Antibody Fv design against a bacterial six-bladed beta-propeller

Target, a bacterial six-bladed beta-propeller protein (possibly one domain of it): MARGKMEPRMKRLLTTGLLALGLLALSSGWGHALPIKTEILNPQKKMIGRAHVYIDYVELLDPAEQLKGRVGFVKADGRFQLFIVRDGDKQEWVGRAANRRLYDTKGKLLALYDWTTFWVYVYTPEGEKLGQARCLSFRGICAAGVASYLTGLLEPQ

Starting Fv, numbered sequentially along each chain: VH: QVQLVQSGAEVKKPGSSVKVSCKASGYTFTIYSISWVRQAPGQGLEYLGYIEPSDGYTNYNDKFKGRVTITADKSTSTAYMELSSLRSEDTAVYYCARDGYLDYYGSFNVWGQGTMVTVSS VL: DVVMTQSPLSLPVTLGQPASISCRSSQSLEEFDAPPELYWFQQRPGQSPRRLIYKASYRASGVPDRFSGSGSGTDFTLKISRVEAEDVGVYYCMQSYYYPITFGQGTKLEIK

Structure prediction before any mutation:
């Protein structure tokens, strides 16, 4: 099944460049509540990254607080779809999250994610734990962001 | 059966502290969080914070930061909530409740019986 | 903090008749890829809260099927299809989507 298939409207928005979707969806109209800051832990509970979680996007950082990318969502046809954007000199759409699953741009399943009241968890498609993070709010977008970080999706290919 | 049993009622003077206990039984204490909630007479419920007994991690409602301390003793399967610098508006029934740390559907499904704390001069 | 506003605050109902309780949040509980983190509790006189509904619409174990929850965004509803004498008490909604967790002010259900 093409569960990870990108909506045509989202493709057009991404292909029109950085200012069309990424900045408008991530920067305009969004609140400025202080981010929830949390640590991304590997299966041995060692901190290997950081997340700054906002109302409608999350920033993913390495342990030295270097920004690795952003995960946000756009509303299309009354539904929310998550897109994942690598940060750097140029922003690049690199994946999508939906239905507790993370996909790359070609629809390949990269990870499963889930959460409890205070924690998000990420697993391989085979069910092995990749890591976790405490997310006291916005757990769905936090989980997708943490999954993007833990699968290496935000690293240059 | 899963149970949370709290310590008895307390009467306190303004400026003092109170420490309420919550003893868990019928499940593995370290795999669930314990949250604390209070209810002033004739009023609704107010969230204080929680603890993860496995590693002692806590997070508090900012309204109570500096006055609330939540702890856990794994050897006795008991959580504690201490509220300092008591005022008359702290008069309430204090509840502990189990939250599903690893049990998605178990969130807030088990509550202690409540502990009445009365703050009066 | 997210404010949860219940309506009505007092709800007298005739036995056997339906009851409906509204809960409105000051901010949307809508999240991609997740049901709303909206809960309903019942507190009978002299008792601790009892969970009735989790995730806006899922009935907790042991809760009669006359209880149902619905809603999305900022607007949520608890319905009791036929009120029984044992339903007397105060009903609270709770959200856990934003920290800190916050509750509605309660709706007192009484038999008239």
């Amino acid at each position: 099944m093409a569960r990870g298939k990108m909506e045509p409207r989202m493709k057009r928005l991404l292909t029109t460049g950085l200012l069309a979707l990424g900045l408008l969806a991530l920067s305009s109209g969004w609140g400025h509540a202080l981010p929830i800051k949390t640590e991304i832990l590997n299966p041995q509970k060692k901190m290997i990254g950081r997340a700054h979680v906002y109302i409608d996007y999350v920033e993913l950082l390495d342990p030295a607080e270097q920004l690795k990318g952003r995960v946000g969502f756009v509303k299309a046809d009354g539904r929310f779809q998550l897109f994942i954007v690598r940060d750097g000199d140029k922003q690049e759409w690199v994946g999508r999250a939906a239905n507790r699953r993370l996909y790359d741009t070609k629809g390949k399943l990269l990870a499963l994610y889930d959460w409890t009241t205070f924690w998000v968890y990420v697993y391989t498609p085979e069910g092995e734990k990749l890591g976790q993070a405490r997310c006291l709010s916005f757990r769905g977008i936090c989980a997708a962001g943490v999954a993007s970080y833990l699968t290496g999706l935000l690293e240059p290919q | 059966q899963v149970q949370l049993v709290q310590s008895g009622a307390e009467v306190k003077k303004p400026g003092s502290s109170v420490k309420v206990s919550c003893k868990a039984s019928g499940y593995t204490f370290t795999i669930y969080s314990i949250s604390w909630v209070r209810q002033a007479p004739g009023q609704g419920l107010e969230y204080l914070g929680y603890i993860e007994p496995s590693d002692g991690y806590t997070n508090y409602n900012d309204k109570f930061k500096g006055r609330v301390t939540i702890t856990a003793d794994k050897s006795t399967s008991t959580a504690y909530m201490e509220l300092s610098s008591l005022r008359s508006e702290d008069t309430a029934v204090y509840y502990c409740a189990r939250d599903g740390y690893l049990d998605y559907y178990g969130s807030f499904n088990v509550w202690g019986q409540g502990t009445m704390v009365t703050v009066s001069s | 903090d997210v404010v949860m506003t219940q309506s009505p605050l007092s709800l007298p109902v005739t036995l056997g008749q339906p009851a409906s309780i509204s809960c409105r949040s000051s901010q949307s509980l809508e999240e991609f890829d997740a049901p709303p983190e909206l809960y309903w509790f019942q507190q009978r006189p002299g008792q601790s809260p009892r969970r009735l509904i989790y995730k806006a619409s899922y009935r907790a174990s042991g809760v009669p099927d006359r209880f149902s929850g619905s809603g999305s965004g900022t607007d949520f509803t608890l319905k009791i299809s036929r009120v029984e004498a044992e339903d007397v008490g105060v009903y609270y909604c709770m959200q856990s989507y934003y920290y800190p967790i916050t509750f509605g002010q309660g709706t007192k259900l009484e038999i008239k």

All structures and binding outcomes here are computed predictions, and none comes from an experiment.

Step 1. The takeaway for light E31→D with light Y97→S is that predicted binding improves greatly. Light E31 hydrogen-bonds to the target backbone at G140, whereas the shorter aspartate engages it along R139, G140 and I141. Light S97 stays against target F138, trading a bond to target S137 for a backbone pairing with F138, and light S96 gains a hydrogen bond to target R139. Neither mutation can be credited alone, and both carry forward.

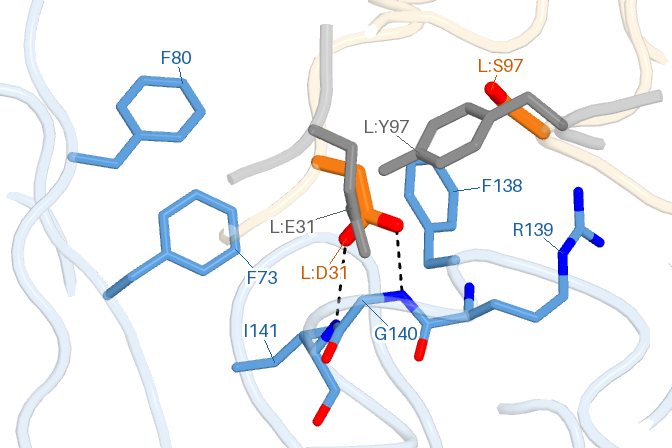
Light E31→D and Y97→S beside target F138, R139, G140 and I141, with old side chains gray, new ones orange and target residues blue. Throughout, dashed lines are the polar contacts of just the one model drawn; the text follows the consensus of the predictions, so the two can differ.

Step 2. In the light A34→L variant, predicted recognition of the target is far poorer than in the best design so far. Alanine touches only target W115. Leucine also reaches target R139 and G140, and light D33 loses its bond to the target R100 backbone, which suggests crowding. Alanine stays.

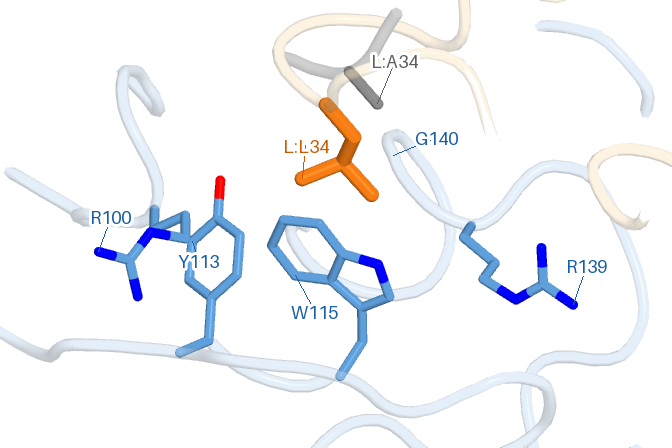
Light A34→L with target R100, W115, R139 and G140.

Step 3. The modeled complex suggests that heavy L102→F leaves binding about unchanged. Leucine lies against target T116 and Y121, and phenylalanine keeps only Y121. The ring seems to offer no advantage, so leucine is retained.

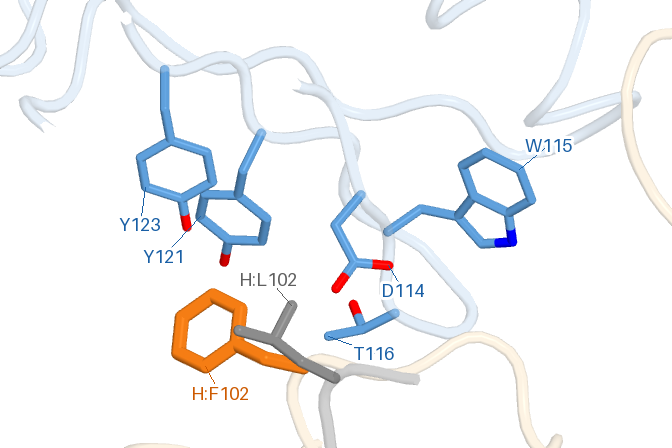
Heavy L102→F near target T116 and Y121.

Step 4. The predicted effect of heavy Y57→W on binding is negative. Either ring rests against target R134, and light E37 even gains a salt bridge to target R139, so the contacts do not explain the decline. Tyrosine stays.

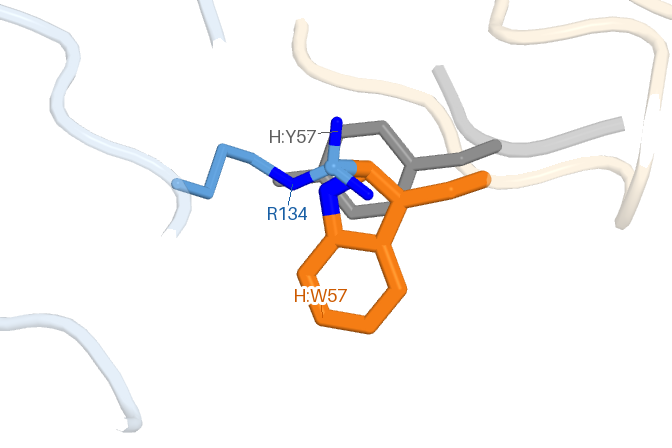
Heavy Y57→W beside target R134.

Step 5. After heavy D103→G with light S96→D, the modeled interface is plausibly less stable. Heavy D103 has no consistent contact, and glycine only grazes target T116 and T117. Light D96 replaces a hydrogen bond to target R139 with a salt bridge, while heavy L102 loses target Y121. The cost cannot be assigned to either mutation, and both are dropped.

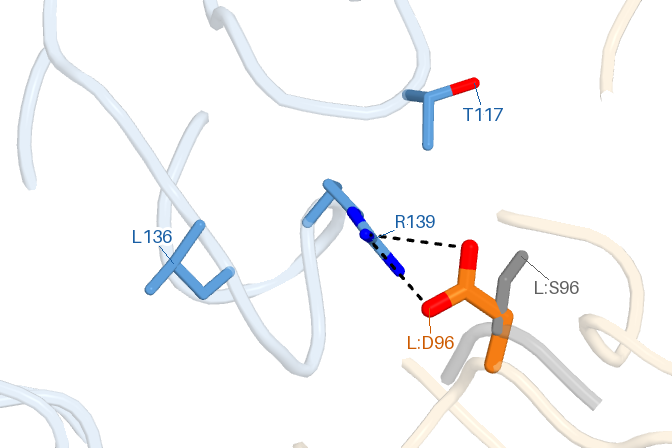
Light S96→D with target T117, L136 and R139.

Step 6. For light A34→Y, predicted affinity is sharply down. Tyrosine keeps target W115 and extends to target R139, which gains a salt bridge with light E37. However, light D31 no longer rests against target G140, and light S96 loses a hydrogen bond to target R139. Bulk again appears to disturb the neighbors, and alanine remains.

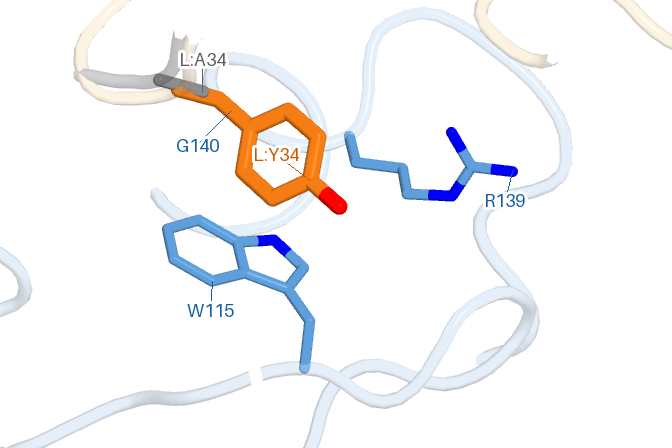
Light A34→Y near target W115, R139 and G140.

Step 7. The takeaway for light D33→M is that predicted binding deteriorates severely. Aspartate hydrogen-bonds to target Y113 and the backbone of target N99 and R100. Methionine instead settles against target F73, F80, A97, G140 and I141. These greasy contacts apparently cannot replace the polar anchoring, so aspartate stays.

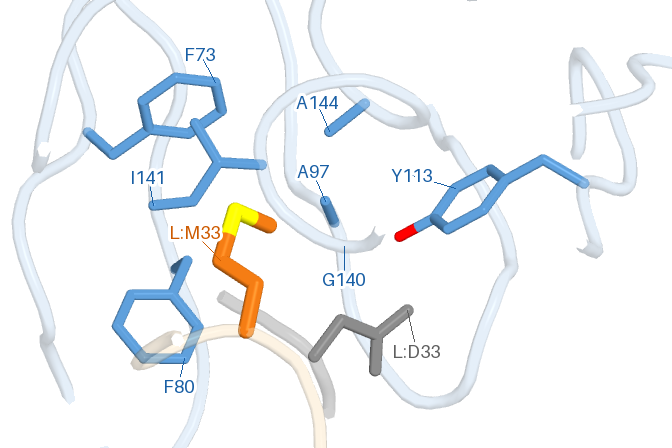
Light D33→M with target F73, F80, A97, Y113 and I141.

Step 8. In the light A34→F variant, modeled recognition is far poorer than in the best design so far. The ring spreads beyond target W115 to Y113, R139 and G140, and heavy L102 loses target Y121. Leucine, tyrosine and phenylalanine all fare badly here, pointing to size as the likely problem. Alanine is kept.

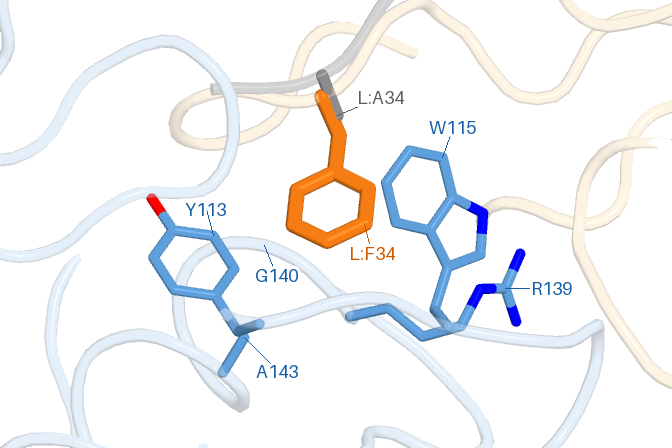
Light A34→F among target Y113, W115, R139 and G140.

Step 9. The modeled complex suggests that light D33→F loosens binding greatly. Like methionine, phenylalanine gives up the bonds to target N99, R100 and Y113 for the hydrophobic patch around target F73, F80 and I141. The shared result suggests that the carboxylate's hydrogen bonds matter, and the mutation is discarded.

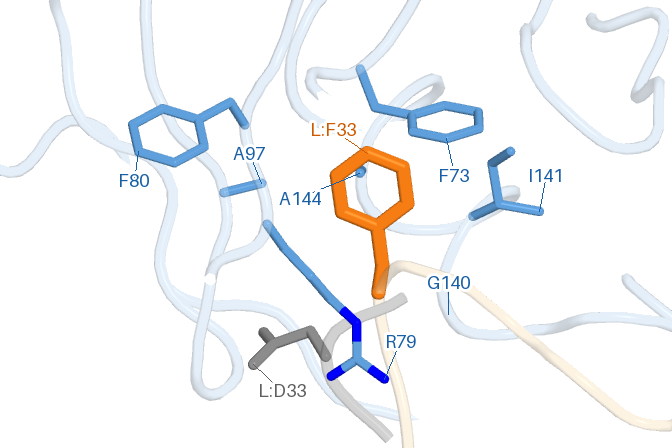
Light D33→F with target F73, F80, A97, I141 and A144.

Step 10. The predicted effect of heavy S33→D on binding is positive. Serine and aspartate both just brush target F118, and light S96 loses a hydrogen bond to target R139. The contacts leave the gain unexplained, but heavy D33 joins the best design so far.

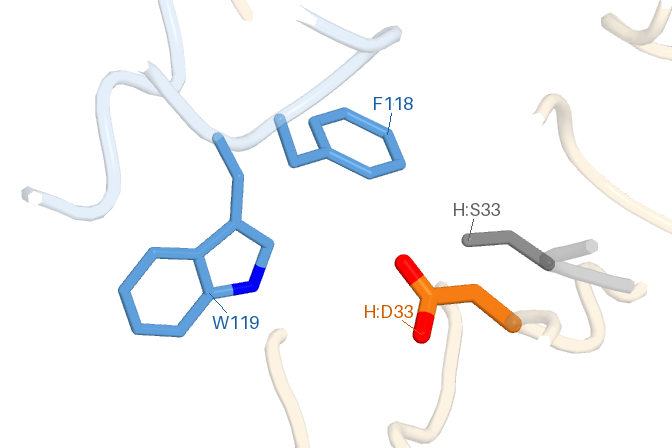
Heavy S33→D near target F118 and W119.

Step 11. After light F32→I, the modeled interface is plausibly far less stable. Phenylalanine nestles among target F73, F80, L82, A97, I141 and A144. Isoleucine reaches only target F73 and I141, and light D33 no longer leans on target N99, although light S96 regains its bond to target R139. The smaller, branched side chain probably underfills this hydrophobic site. Phenylalanine stays.

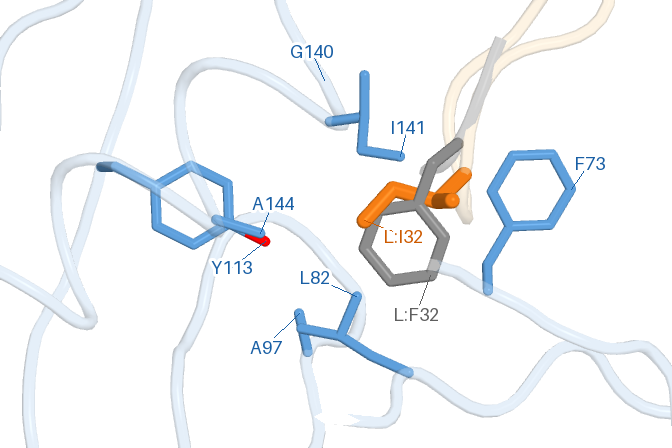
Light F32→I with target F73, L82, A97, I141 and A144.

Step 12. For heavy Y104→P, predicted affinity is up. Tyrosine hydrogen-bonds to target R100, whereas proline sits against target D114, and light S96 recovers its hydrogen bond to target R139. Proline restricts the backbone and may hold the third heavy-chain loop in a suitable shape. The mutation carries forward.

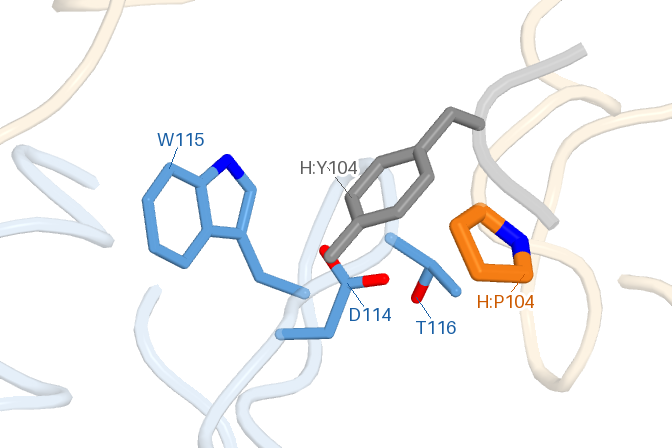
Heavy Y104→P near target D114, W115 and T116, with the old binder laid onto the new pose.

Step 13. The takeaway for light Y99→E is that predicted binding deteriorates greatly. Glutamate preserves the contact with target L136 and the backbone hydrogen bond to target S137, but loses target F118. A charged side chain is probably a poor substitute for a ring on this nonpolar surface. Tyrosine remains.

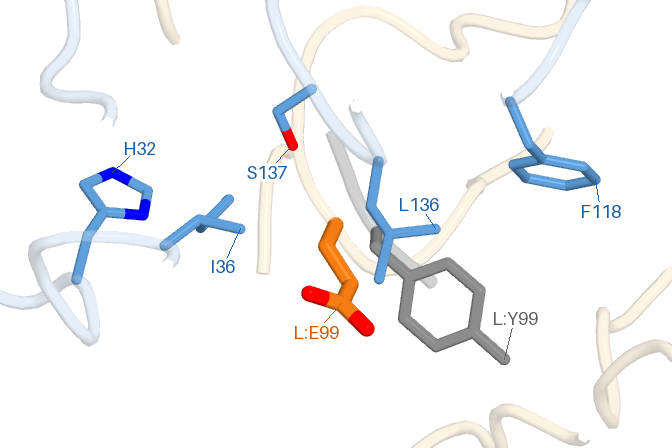
Light Y99→E beside target F118, L136 and S137.

Step 14. In the light S97→N variant, predicted recognition about equals that of the best design so far. Both residues touch target F138 and pair with its backbone, and asparagine adds a backbone hydrogen bond to target S137. Reliance on the main chain may explain the tolerance. Serine is kept.

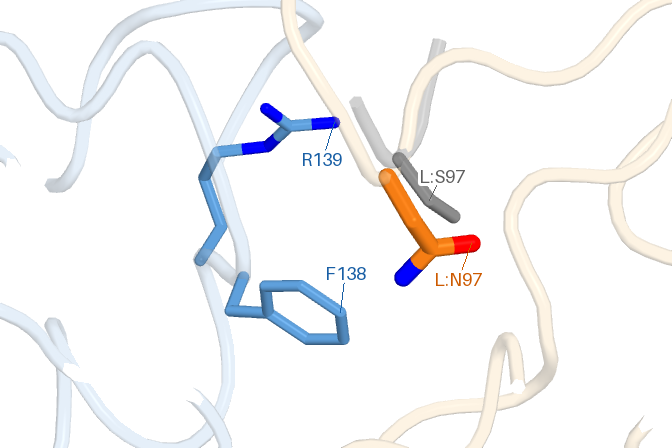
Light S97→N with target F138 and R139.

Step 15. The modeled complex suggests that heavy Y50→V loosens binding severely. Tyrosine spans target F118 and L136, but valine reaches only F118. Heavy N59 picks up target L136, and heavy E52 and D55 form salt bridges to target K45, while heavy D55 loses its bridge to target R134. This rearrangement apparently cannot make up for the missing ring, so tyrosine stays.

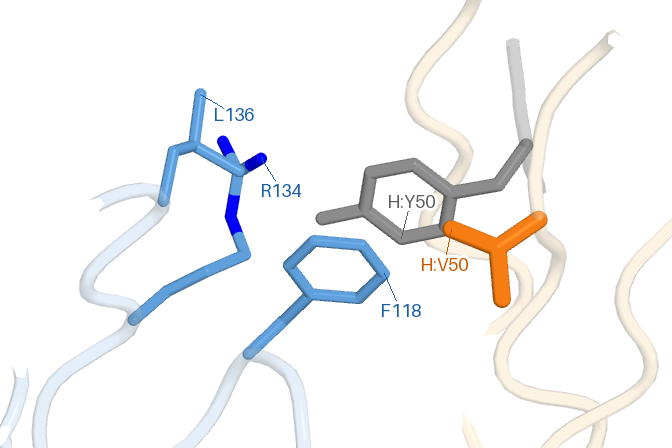
Heavy Y50→V with target F118, R134 and L136.

Step 16. The predicted effect of light Y98→L on binding is roughly neutral. Both side chains lie against target F138, though light S96 loses a hydrogen bond to target R139. Nonpolar contact without a ring may suffice here, but the mutation is not adopted.

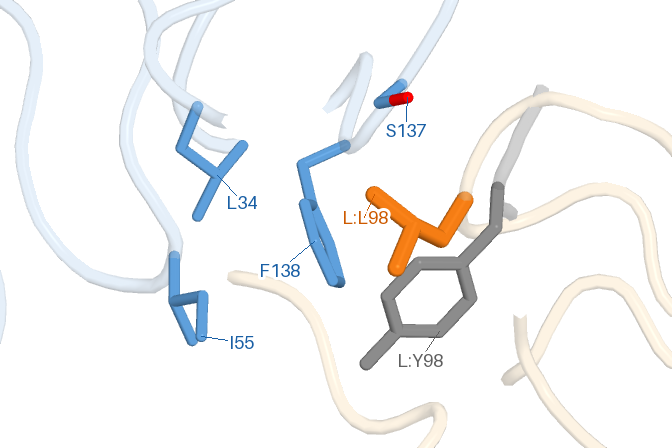
Light Y98→L near target S137 and F138.

Step 17. After light D31→W, the modeled interface is plausibly less stable. Tryptophan touches target I55 and I141 and bonds to the I55 backbone, but gives up aspartate's bonds to the target backbone at R139, G140 and I141. Light S97 also loses its backbone pairing with target F138, and light F32 loses target L82. A compact acceptor seems better suited here, and aspartate stays.

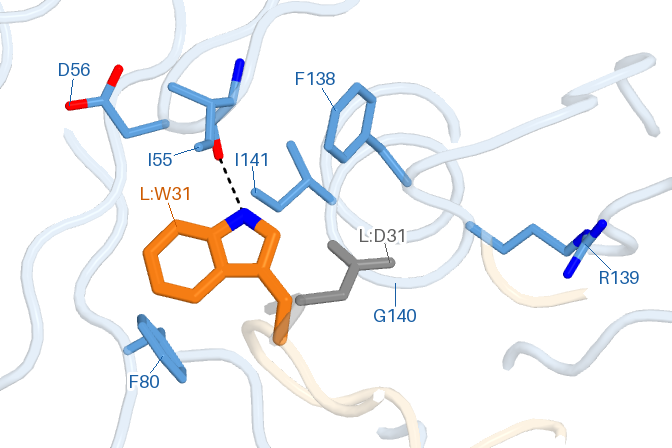
Light D31→W with target I55, F138, R139, G140 and I141.

The best design overall comes from step 12 and carries light E31→D, light Y97→S, heavy S33→D and heavy Y104→P. It is predicted to bind far better than the starting Fv, and its interface is modeled with confidence.

Final sequence: VH: QVQLVQSGAEVKKPGSSVKVSCKASGYTFTIYDISWVRQAPGQGLEYLGYIEPSDGYTNYNDKFKGRVTITADKSTSTAYMELSSLRSEDTAVYYCARDGYLDPYGSFNVWGQGTMVTVSS VL: DVVMTQSPLSLPVTLGQPASISCRSSQSLEDFDAPPELYWFQQRPGQSPRRLIYKASYRASGVPDRFSGSGSGTDFTLKISRVEAEDVGVYYCMQSSYYPITFGQGTKLEIK

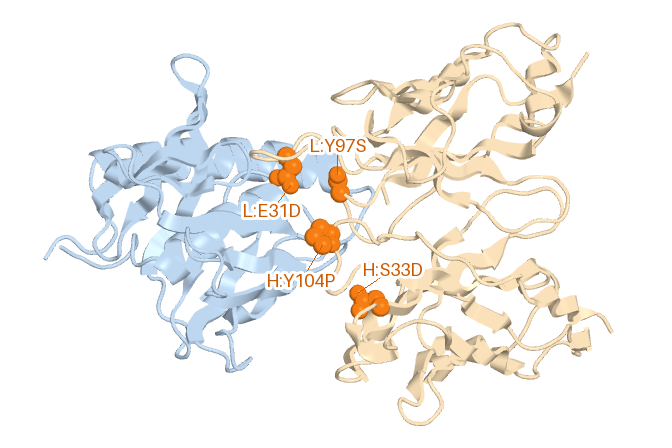
The whole final complex, with the target pale blue, the binder pale orange and side chains that differ from the start as orange spheres.

The predictions favor a closely fitted first light-chain loop. They prefer aspartate at light 31 for the target backbone from R139 to I141, phenylalanine at light 32 for the hydrophobic site around target F73 and F80, aspartate at light 33 for target N99, R100 and Y113, and a small alanine at light 34 against target W115.

Elsewhere they favor tyrosines at heavy 50 and light 99 over target F118 and L136, along with aspartate at heavy 33 and proline at heavy 104. Heavy E52 and D55 pair with target R134 in the model, though neither is tested by mutation. There is more latitude at light 97 (serine or asparagine), light 98 (tyrosine or leucine) and heavy 102 (leucine or phenylalanine).

The predictions disfavor bulk at light 34, hydrophobic replacements at light 33, tryptophan at light 31 or heavy 57, and loss of the rings at light 32, light 99 or heavy 50. New contacts, even salt bridges, do not by themselves signal better predicted binding to this target.